# Shaping a minibinder against NifU

The target, nitrogen fixation protein NifU from Carnobacteriaceae (possibly a single domain of it): MGLSKLDQLYRQVILDHSQHPHHYGKLDESTRTIELNNPTCGDVIQLHFLIEDDRITDIRFSGHGCTISKASASMMTDLMVGKTLEEALQLEKQFSLLVQGEEVQDVEELGDAVLLSGVAKFPARIKCATLSWKALEKALAE

The starting design, a 90-residue minibinder: SEEERYRRRIRRMIRILEEIVRYLKRERKKYPDRVKVVFLIALAKYLLRMLRRELRKIEEGADFEELRARIDEYLDQAVAIADAFIELRR

Backbone model:
Amino acid sequence: MGLSKLDQLYRQVILDHSQHPHHYGKLDESTRTIELNNPTCGDVIQLHFLIEDDRITDIRFSGHGCTISKASASMMTDLMVGKTLEEALQLEKQFSLLVQGEEVQDVEELGDAVLLSGVAKFPARIKCATLSWKALEKALAE
Amino acid sequence: SEEERYRRRIRRMIRILEEIVRYLKRERKKYPDRVKVVFLIALAKYLLRMLRRELRKIEEGADFEELRARIDEYLDQAVAIADAFIELRR
């Protein structure tokens, strides 16, 4: 028995985000920037934020990474546009719980990122999935 | 023609997936496994984009035989979503 049709489909969505990432690039004038790396897998991510009145009005990412880290960043940036800093930090917390296999209260607010819930079965992939989200947490926790 | 039959199948499946997404968005709090509900919504929305894209390619004159295998795969995946939806409602 091969992979289920649904297993194949969610992996295709992840691949599509990795190959055609949303919000990819840099901002010429950004309010905050951050770079974070994962020495375990060698992934590097850069985030650029435009923050106005405690709200993320634009966010971009760049860097080098595996399929999971790029897909996660693509999904994360889609989610975070328009969020207040407090909302963004709450979503980061909920995503971290999701990928660790823990209970998530407002899972519907995670959008496409919910498709990464399966990484909980592969602990080595959790760090790849969370890299962009932790970079966001660090940038916003000033 | 076979191409016309495929266009009808694609359109029908698009309507089914749209109804599933509308239903799950409206009724999601009825279901204890909310991660599974949101997971199905995300998958259904992805397939809607893919099926709409393939339908556009056919209407724009793309070689139907080059698209057939991919369309068959998407239609099979859409059936799997419909099956998962039926099972969820039990």
């Amino acid at each position: 028995m091969g992979l289920s049709k649904l297993d194949q489909l969610y992996r295709q969505v992840i691949l599509d985000h990795s190959q055609h990432p949303h919000h990819y690039g840099k901002l010429d004038e950004s309010t905050r920037t951050i770079e974070l790396n994962n020495p375990t897998c060698g992934d590097v991510i850069q985030l650029h934020f435009l923050i106005e009145d405690d709200r993320i009005t634009d966010i971009r990412f760049s860097g080098h990474g595996c399929t999971i880290s790029k897909a996660s960043a693509s999904m994360m940036t889609d989610l975070m546009v328009g969020k207040t800093l407090e909302e963004a930090l709450q979503l980061e917390k909920q995503f971290s719980l999701l990928v660790q296999g823990e209970e998530v209260q407002d899972v519907e607010e995670l959008g496409d990122a919910v498709l990464l819930s399966g990484v909980a079965k592969f602990p080595a992939r959790i760090k790849c999935a969370t890299l962009s989200w932790k970079a966001l947490e660090k940038a916003l926790a000033e | 023609s076979e191409e016309e039959r495929y266009r009808r199948r694609i359109r029908r499946m698009i309507r089914i997936l749209e109804e599933i997404v509308r239903y799950l968005k409206r009724e999601r709090k009825k279901y204890p496994d909310r991660v599974k509900v949101v997971f199905l919504i995300a998958l259904a929305k992805y397939l809607l984009r893919m099926l709409r894209r393939e339908l556009r390619k056919i209407e724009e004159g793309a070689d139907f035989e080059e698209l057939r295998a991919r369309i068959d795969e998407y239609l099979d995946q859409a059936v799997a979503i419909a099956d998962a939806f039926i099972e969820l409602r039990r």

The site is mostly helical and joins two stretches of the target. One runs from K5 to D16 and includes the hydrophobic L6, L9, Y10 and V13. The other runs from V107 to S117 and includes the acidic E108 and D112, with L98 nearby. The binder lays helix 2 across both, flanked by helices 1 and 3.

All structures and binding effects here come from computation, not experiment. Each step makes one or more replacements in the binder and is compared with the current lead, the best design up to that point.

## Helix 2 and the neighbouring helix 1

Q: What does V35A/L43W/Y46S do to the starting design?

A: It is predicted to be very damaging, leaving no reliable bound arrangement. Originally, binder V35 touches target L98, L43 sits among target L6, L9, Y10 and L115, and Y46 covers target L9, V13 and D16. Shrinking two side chains while enlarging the central one probably spoils the fit, though their effects cannot be separated.

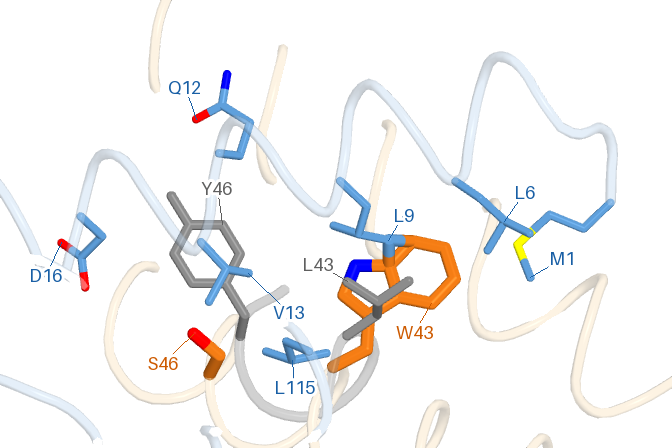
L43W and Y46S near target L6, L9, V13, D16 and L115, with old side chains gray, new ones orange and target residues blue. The close-ups each come from a single predicted structure, whose polar contacts are dashed; the description keeps to bonds found in a majority of the models.

Q: How does R28L, on helix 1, fare?

A: This replacement is predicted to be helpful, and it gives a new lead. Both arginine and leucine rest against target E108, so the contacts do not explain the gain. The arginine has no salt bridge to lose, and leucine may simply settle there more neatly.

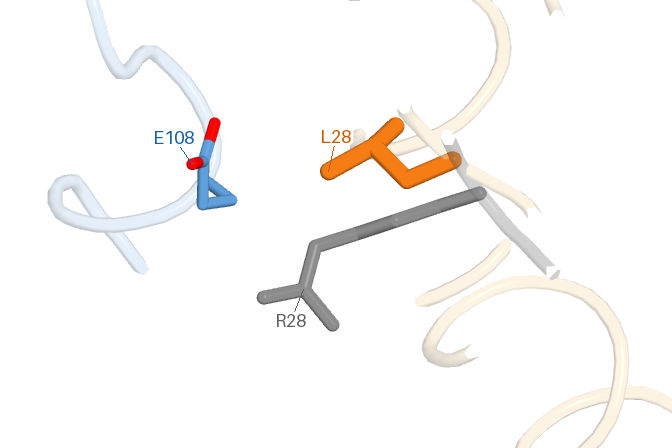
R28L beside target E108.

Q: What follows from L47R/R49Y?

A: The pair is predicted to be very harmful. Binder R47 keeps leucine's contact with target L9 and adds a hydrogen bond to target Q12. However, Y49 gives up arginine's salt bridge to target D112, and binder Y46 slips off target L9. The new bond apparently cannot offset those losses.

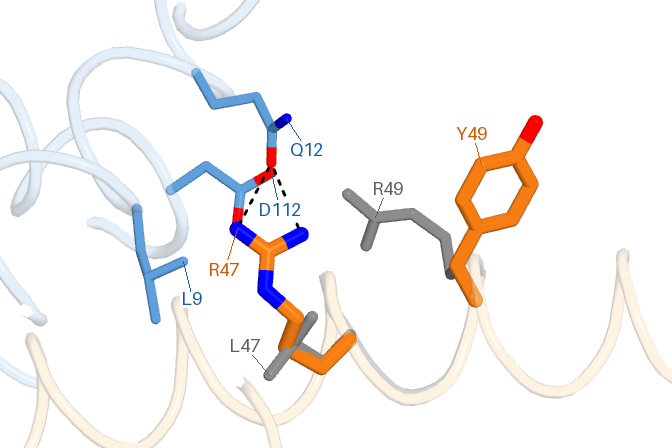
L47R and R49Y with target L9, Q12 and D112.

Q: What about K29W/V38A?

A: The change is predicted to be harmless but no improvement, so the current lead stays. Position 29 makes no lasting target contact as lysine or tryptophan. At 38, alanine lets go of target E108 but still meets V107 and V114, suggesting that a small nonpolar group suffices.

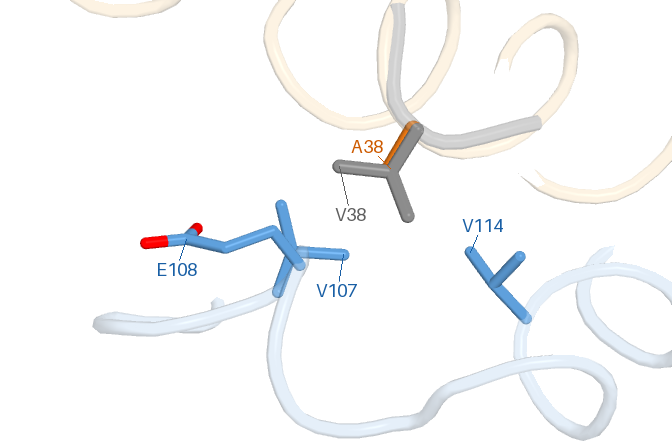
V38A with target V107, E108 and V114.

## The face over target Y10, V13 and L115

Q: How does the design respond to F39Y/A84R?

A: Together they are predicted to be advantageous, and both carry forward. Binder Y39 preserves the ring's packing against target Y10 and L115. On helix 3, the longer R84 lies against target L6, which alanine only grazes. Binder L43 also gains L6, while I81 loses target L9. Better coverage of L6 may contribute, but neither replacement is tested alone.

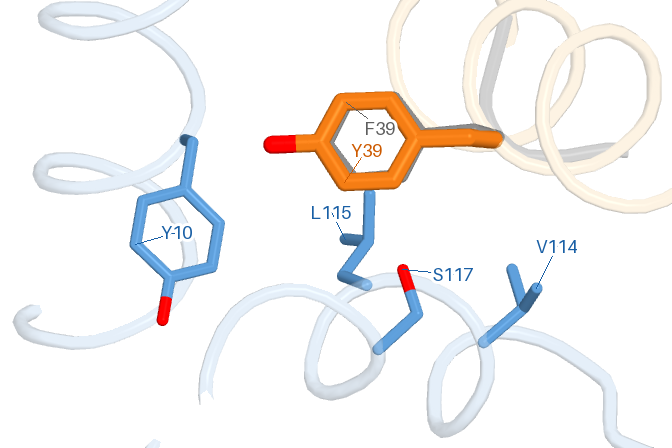
F39Y with target Y10, V114, L115 and S117.

Q: What happens with R34K/A42R/Y46F?

A: This set is predicted to be helpful and becomes the current lead. Alanine at 42 reaches only target L115, whereas arginine stretches along G111, D112, V114 and L115 and forms a salt bridge to D112, which binder R49 relinquishes. Binder F46 adds target Q12 to tyrosine's contacts, and position 34 still just brushes target V107.

Arginine's hydrocarbon stem and charged tip look well matched to this mixed surface, although the gain belongs to the whole set.

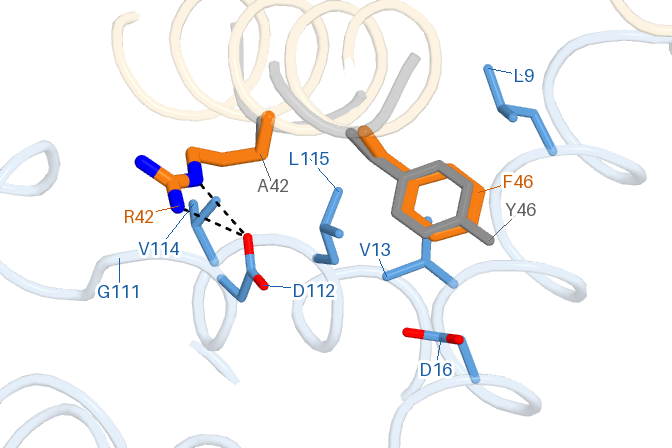
Y46F and A42R with target L9, V13, D16, D112, V114 and L115.

Q: Where does V35L/F46Q/R84M take the design?

A: It is predicted to be severely damaging. Binder L35 still touches target L98, and M84 adds target L3 to L6. Glutamine at 46 hydrogen-bonds to target D112, but of the ring's footprint on L9, Q12, V13 and D16, only V13 remains. Losing that broad cover is the likeliest cost.

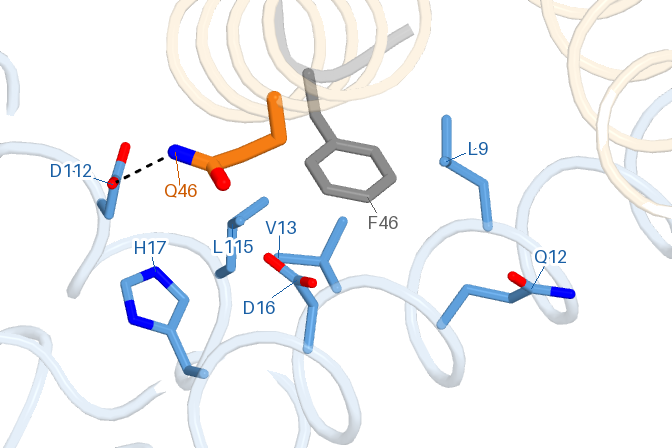
F46Q with target L9, Q12, V13, D16 and D112.

Q: What is the effect of V38K/Y39F/L47F?

A: The combination is predicted to be very harmful, and the binder finds no dependable placement. In the current lead, V38 meets target V107, E108 and V114, Y39 meets Y10 and L115, and L47 meets L9. Phenylalanine at 39 sits comfortably in earlier designs, so suspicion falls more on the long, charged K38 or the bulky F47.

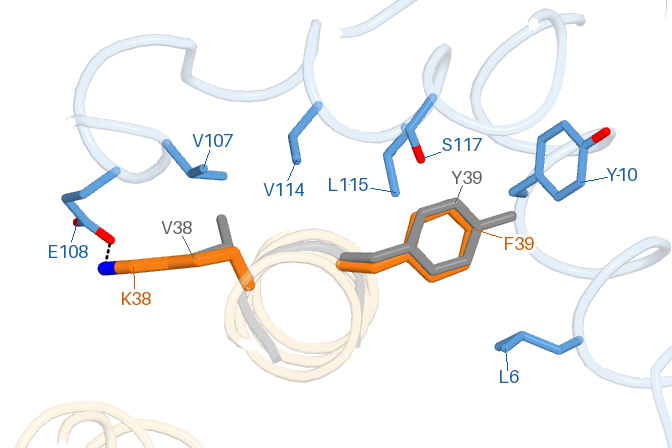
Y39F and V38K with target Y10, V107, E108, V114 and L115.

Q: How does L28M/K34P/L40Q turn out?

A: These replacements are predicted to be harmful. Binder M28 loosens leucine's contact with target E108, P34 moves closer to target V107, and position 40 only skims target L6 before and after. The cost may also be internal, since proline can strain a helix and glutamine is less suited to burial than leucine.

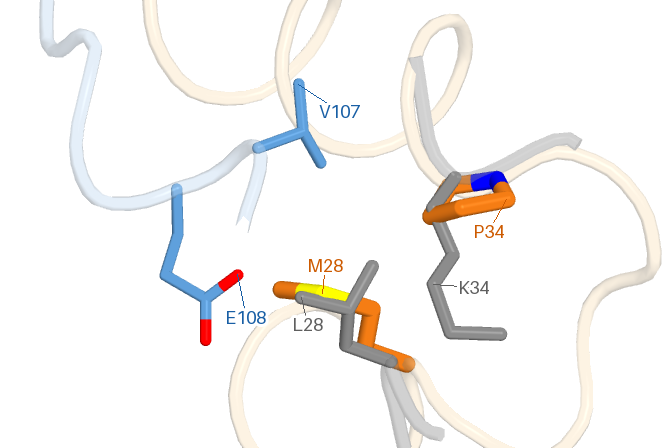
L28M and K34P with target V107 and E108.

Q: And L43M/L47P/R49I?

A: The trio is predicted to be highly damaging. Binder M43 holds target L9, Y10 and L115 but drops L6, and I49 loses the salt bridge that R49 now makes with target D16. P47 still touches target L9, yet a mid-helix proline lacks a backbone hydrogen-bond donor and could distort this face.

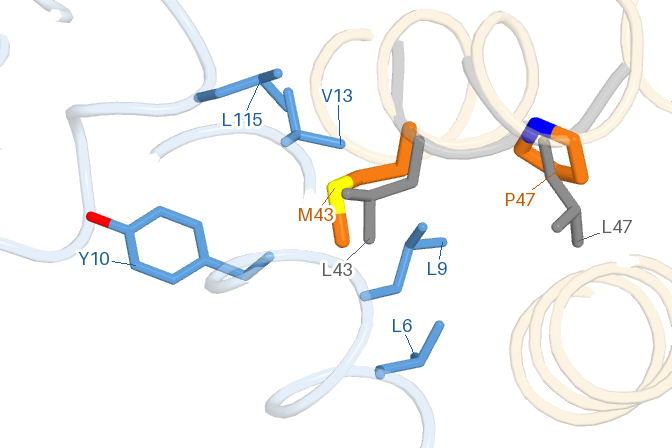
L43M and L47P with target L6, L9, Y10, V13 and L115.

## Helix 3 and the middle of the site

Q: What comes of E73D/D76E/I81V?

A: Though chemically conservative, this step is predicted to be harmful. Shortening binder E73 breaks its salt bridge to target K5, while lengthening D76 creates one. V81 hardly reaches target L9, where isoleucine sits firmly, and binder L43 loses target L6. With one bridge traded for another, thinner hydrophobic packing is a plausible cause.

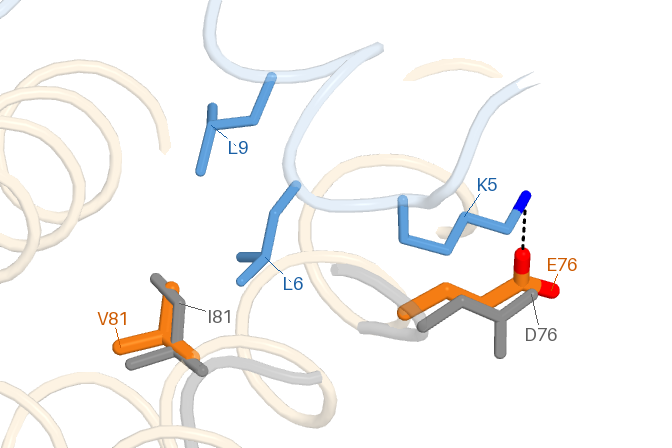
I81V and D76E with target K5, L6 and L9.

Q: How does L43M/I81K compare with the current lead?

A: It is predicted to be very damaging, with no trustworthy complex to inspect. Binder L43 and I81 both normally press on target L9. Putting a flexible methionine and a charged lysine there probably unsettles that hydrophobic cluster.

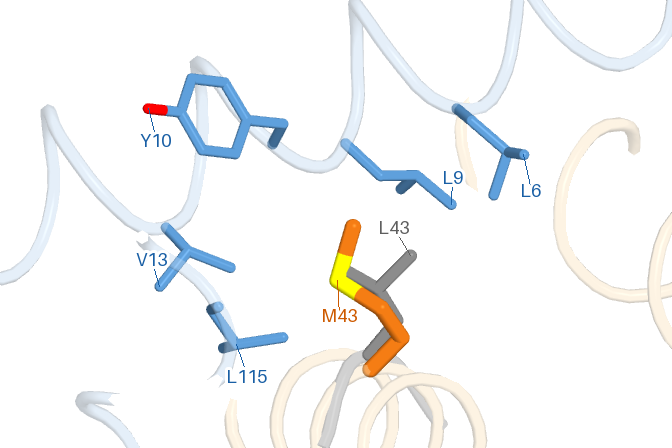
L43M with target L6, L9, Y10, V13 and L115.

Q: What does V38Y/F46S/L47F bring?

A: The change is predicted to be strongly harmful. Binder Y38 loses target V114, and S46 keeps only target V13. F47 spreads from target L9 onto Q12 and V13, but binder L28, V35 and A80 lose their contacts with target E108, L98 and K5, respectively. Redistributing the bulk seems to unseat both edges of the interface.

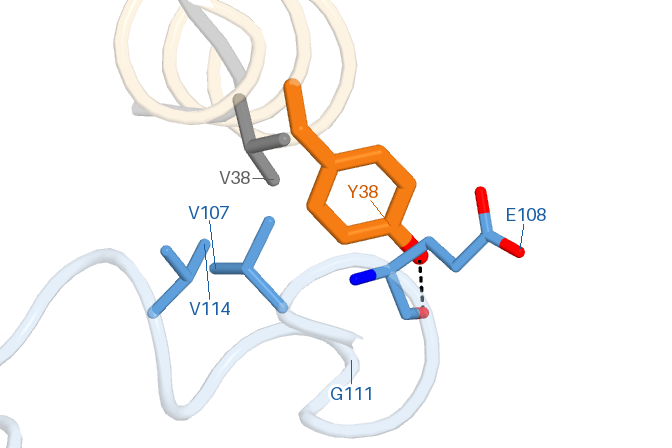
V38Y with target V107, E108, G111 and V114.

## Between target D112 and L6

Q: What is the outcome of K34F/Y39F/R42Y?

A: This step is predicted to be very harmful. Binder F34 now leans on target V107, and F39 keeps target Y10 and L115. Y42 covers the same residues as arginine but cannot form its salt bridge to target D112. Binder R49 takes that over, while V35 loses target L98. The charge may be more useful at 42.

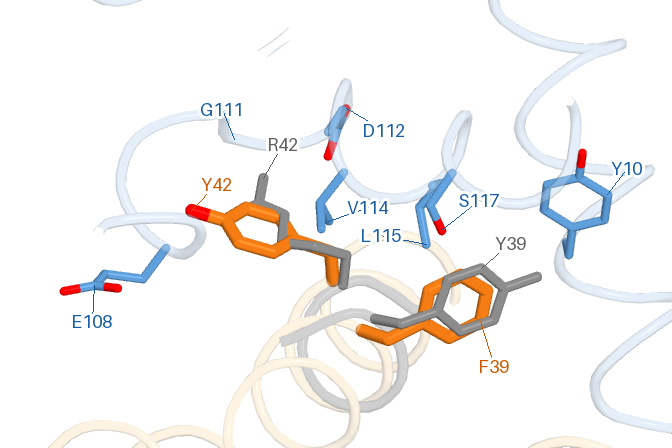
R42Y and Y39F with target Y10, G111, D112, V114 and L115.

Q: How does V38T/R42H/A80I perform?

A: It is predicted to be highly damaging. Binder H42 swaps the salt bridge to target D112 for a hydrogen bond, and the more polar T38 keeps target V114 but loses V107 and E108. I80 touches target K5 and L6 just as alanine does, while binder L43 loses target Y10. Weaker charge pairing and poorer packing may both contribute.

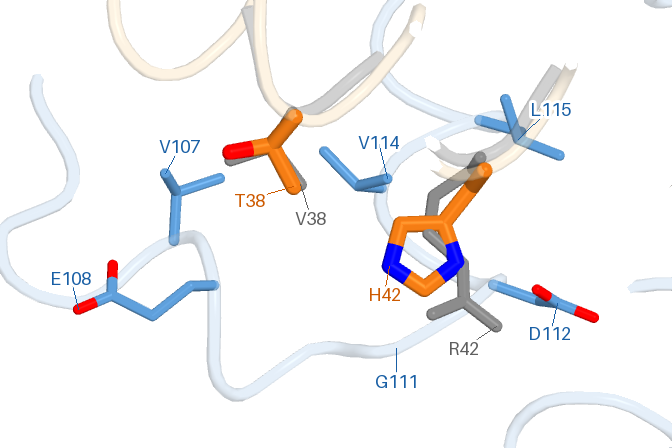
R42H and V38T with target V107, E108, D112, V114 and L115.

Q: What does L43S do alone?

A: This single replacement is predicted to be very damaging. Leucine fills the space among target L6, L9, Y10 and L115, whereas the small, polar serine only brushes L9 and L115. Binder V35, R42 and I81 also lose packing contacts, suggesting that position 43 helps seat the whole binder.

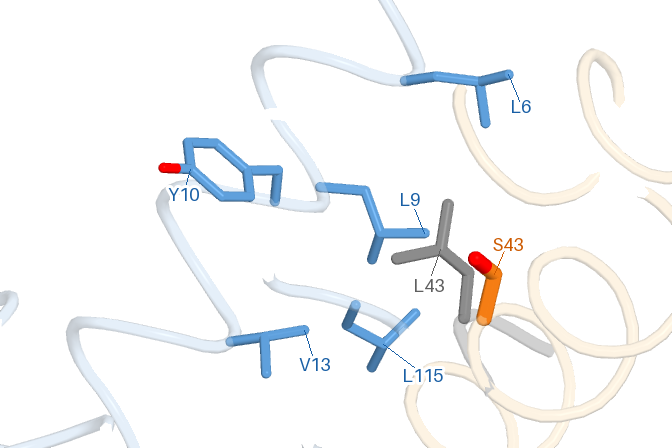
L43S with target L6, L9, Y10, V13 and L115.

## Along the target's N-terminal helix

Q: What changes with R12E/D76E/Q77F?

A: The set is predicted to be advantageous and becomes the current lead. Binder Q77 packs only against target L9, while phenylalanine spans K5, Q8, L9 and Q12. Binder E76 turns simple contact with target K5 into a salt bridge, and binder position 12 has no steady target contact either way. The ring plausibly helps by covering L9 and the neighbouring side-chain stems, but its share is not isolated.

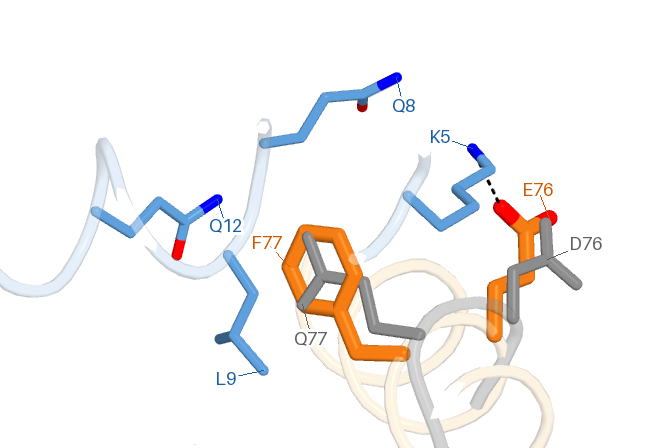
Q77F and D76E with target K5, Q8, L9 and Q12.

Q: How does L43A/E73F fare?

A: The pair is predicted to be harmful. Binder A43 retains target L9 and Y10 but loses L6 and L115, and F73 trades a hydrogen bond to target Q12 for packing. Binder Y39 gains hydrogen bonds to target S117 and the L115 backbone, which apparently do not make up for the emptier centre.

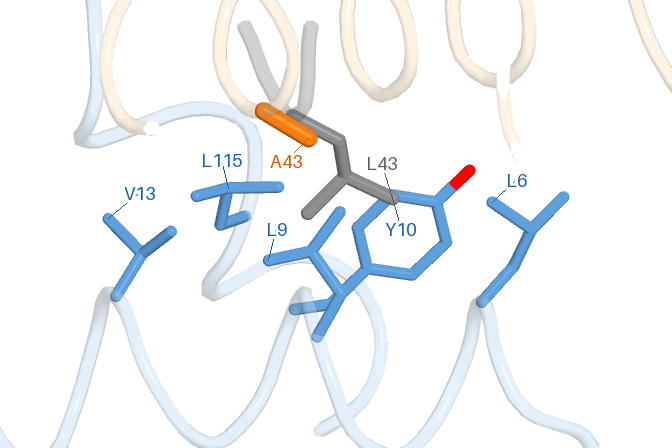
L43A with target L6, L9, Y10, V13 and L115.

Q: What results from R42Q/L43Y?

A: These replacements are predicted to be severely damaging. Binder Q42 reduces the salt bridge with target D112 to a hydrogen bond. Y43 keeps leucine's contacts and adds target V13, but binder Y39 loses target Y10 and V35 loses target L98. The larger ring may displace its neighbours, compounding the lost charge.

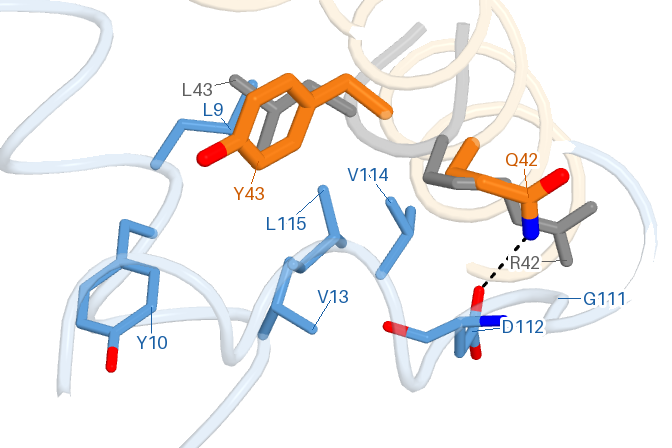
L43Y and R42Q with target L9, Y10, V13, D112 and L115.

## What this target wants from a binder

The best design overall carries R12E/R28L/R34K/F39Y/A42R/Y46F/D76E/Q77F/A84R and is predicted to bind far better than the start, with a confidently modelled interface.

Its sequence: SEEERYRRRIREMIRILEEIVRYLKRELKKYPDKVKVVYLIRLAKFLLRMLRRELRKIEEGADFEELRARIDEYLEFAVAIADRFIELRR

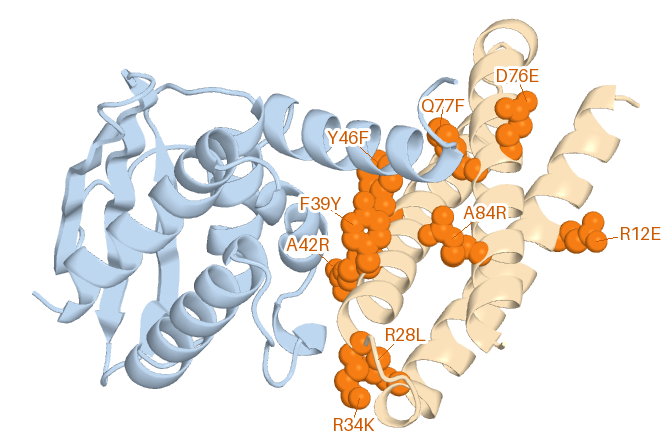
The final complex, with the target pale blue, the binder pale orange and side chains that differ from the start as orange spheres.

The predictions favor a hydrophobic centre on the binder: leucine at 43 among target L6, L9, Y10 and L115, aromatic rings at 39, 46 and 77, and L47 and I81 beside target L9. Toward one edge, they favor leucine at 28 by target E108 and a small nonpolar residue at 38 against target V107 and V114.

Around that centre, the favored design pairs charges: binder R42 with target D112, R49 with target D16, and E76 with target K5. Binder E73 hydrogen-bonds to target Q12, and R84 covers target L6. Most of these preferences rest on combined replacements, with only leucine at 28 and 43 supported by single changes.

The predictions argue against shrinking or enlarging binder L43, removing the ring at 46, neutralizing R42, putting bulky or polar groups at 38, and introducing proline into helix 2. An extra hydrogen bond or contact is not expected to help when the central packing suffers for it.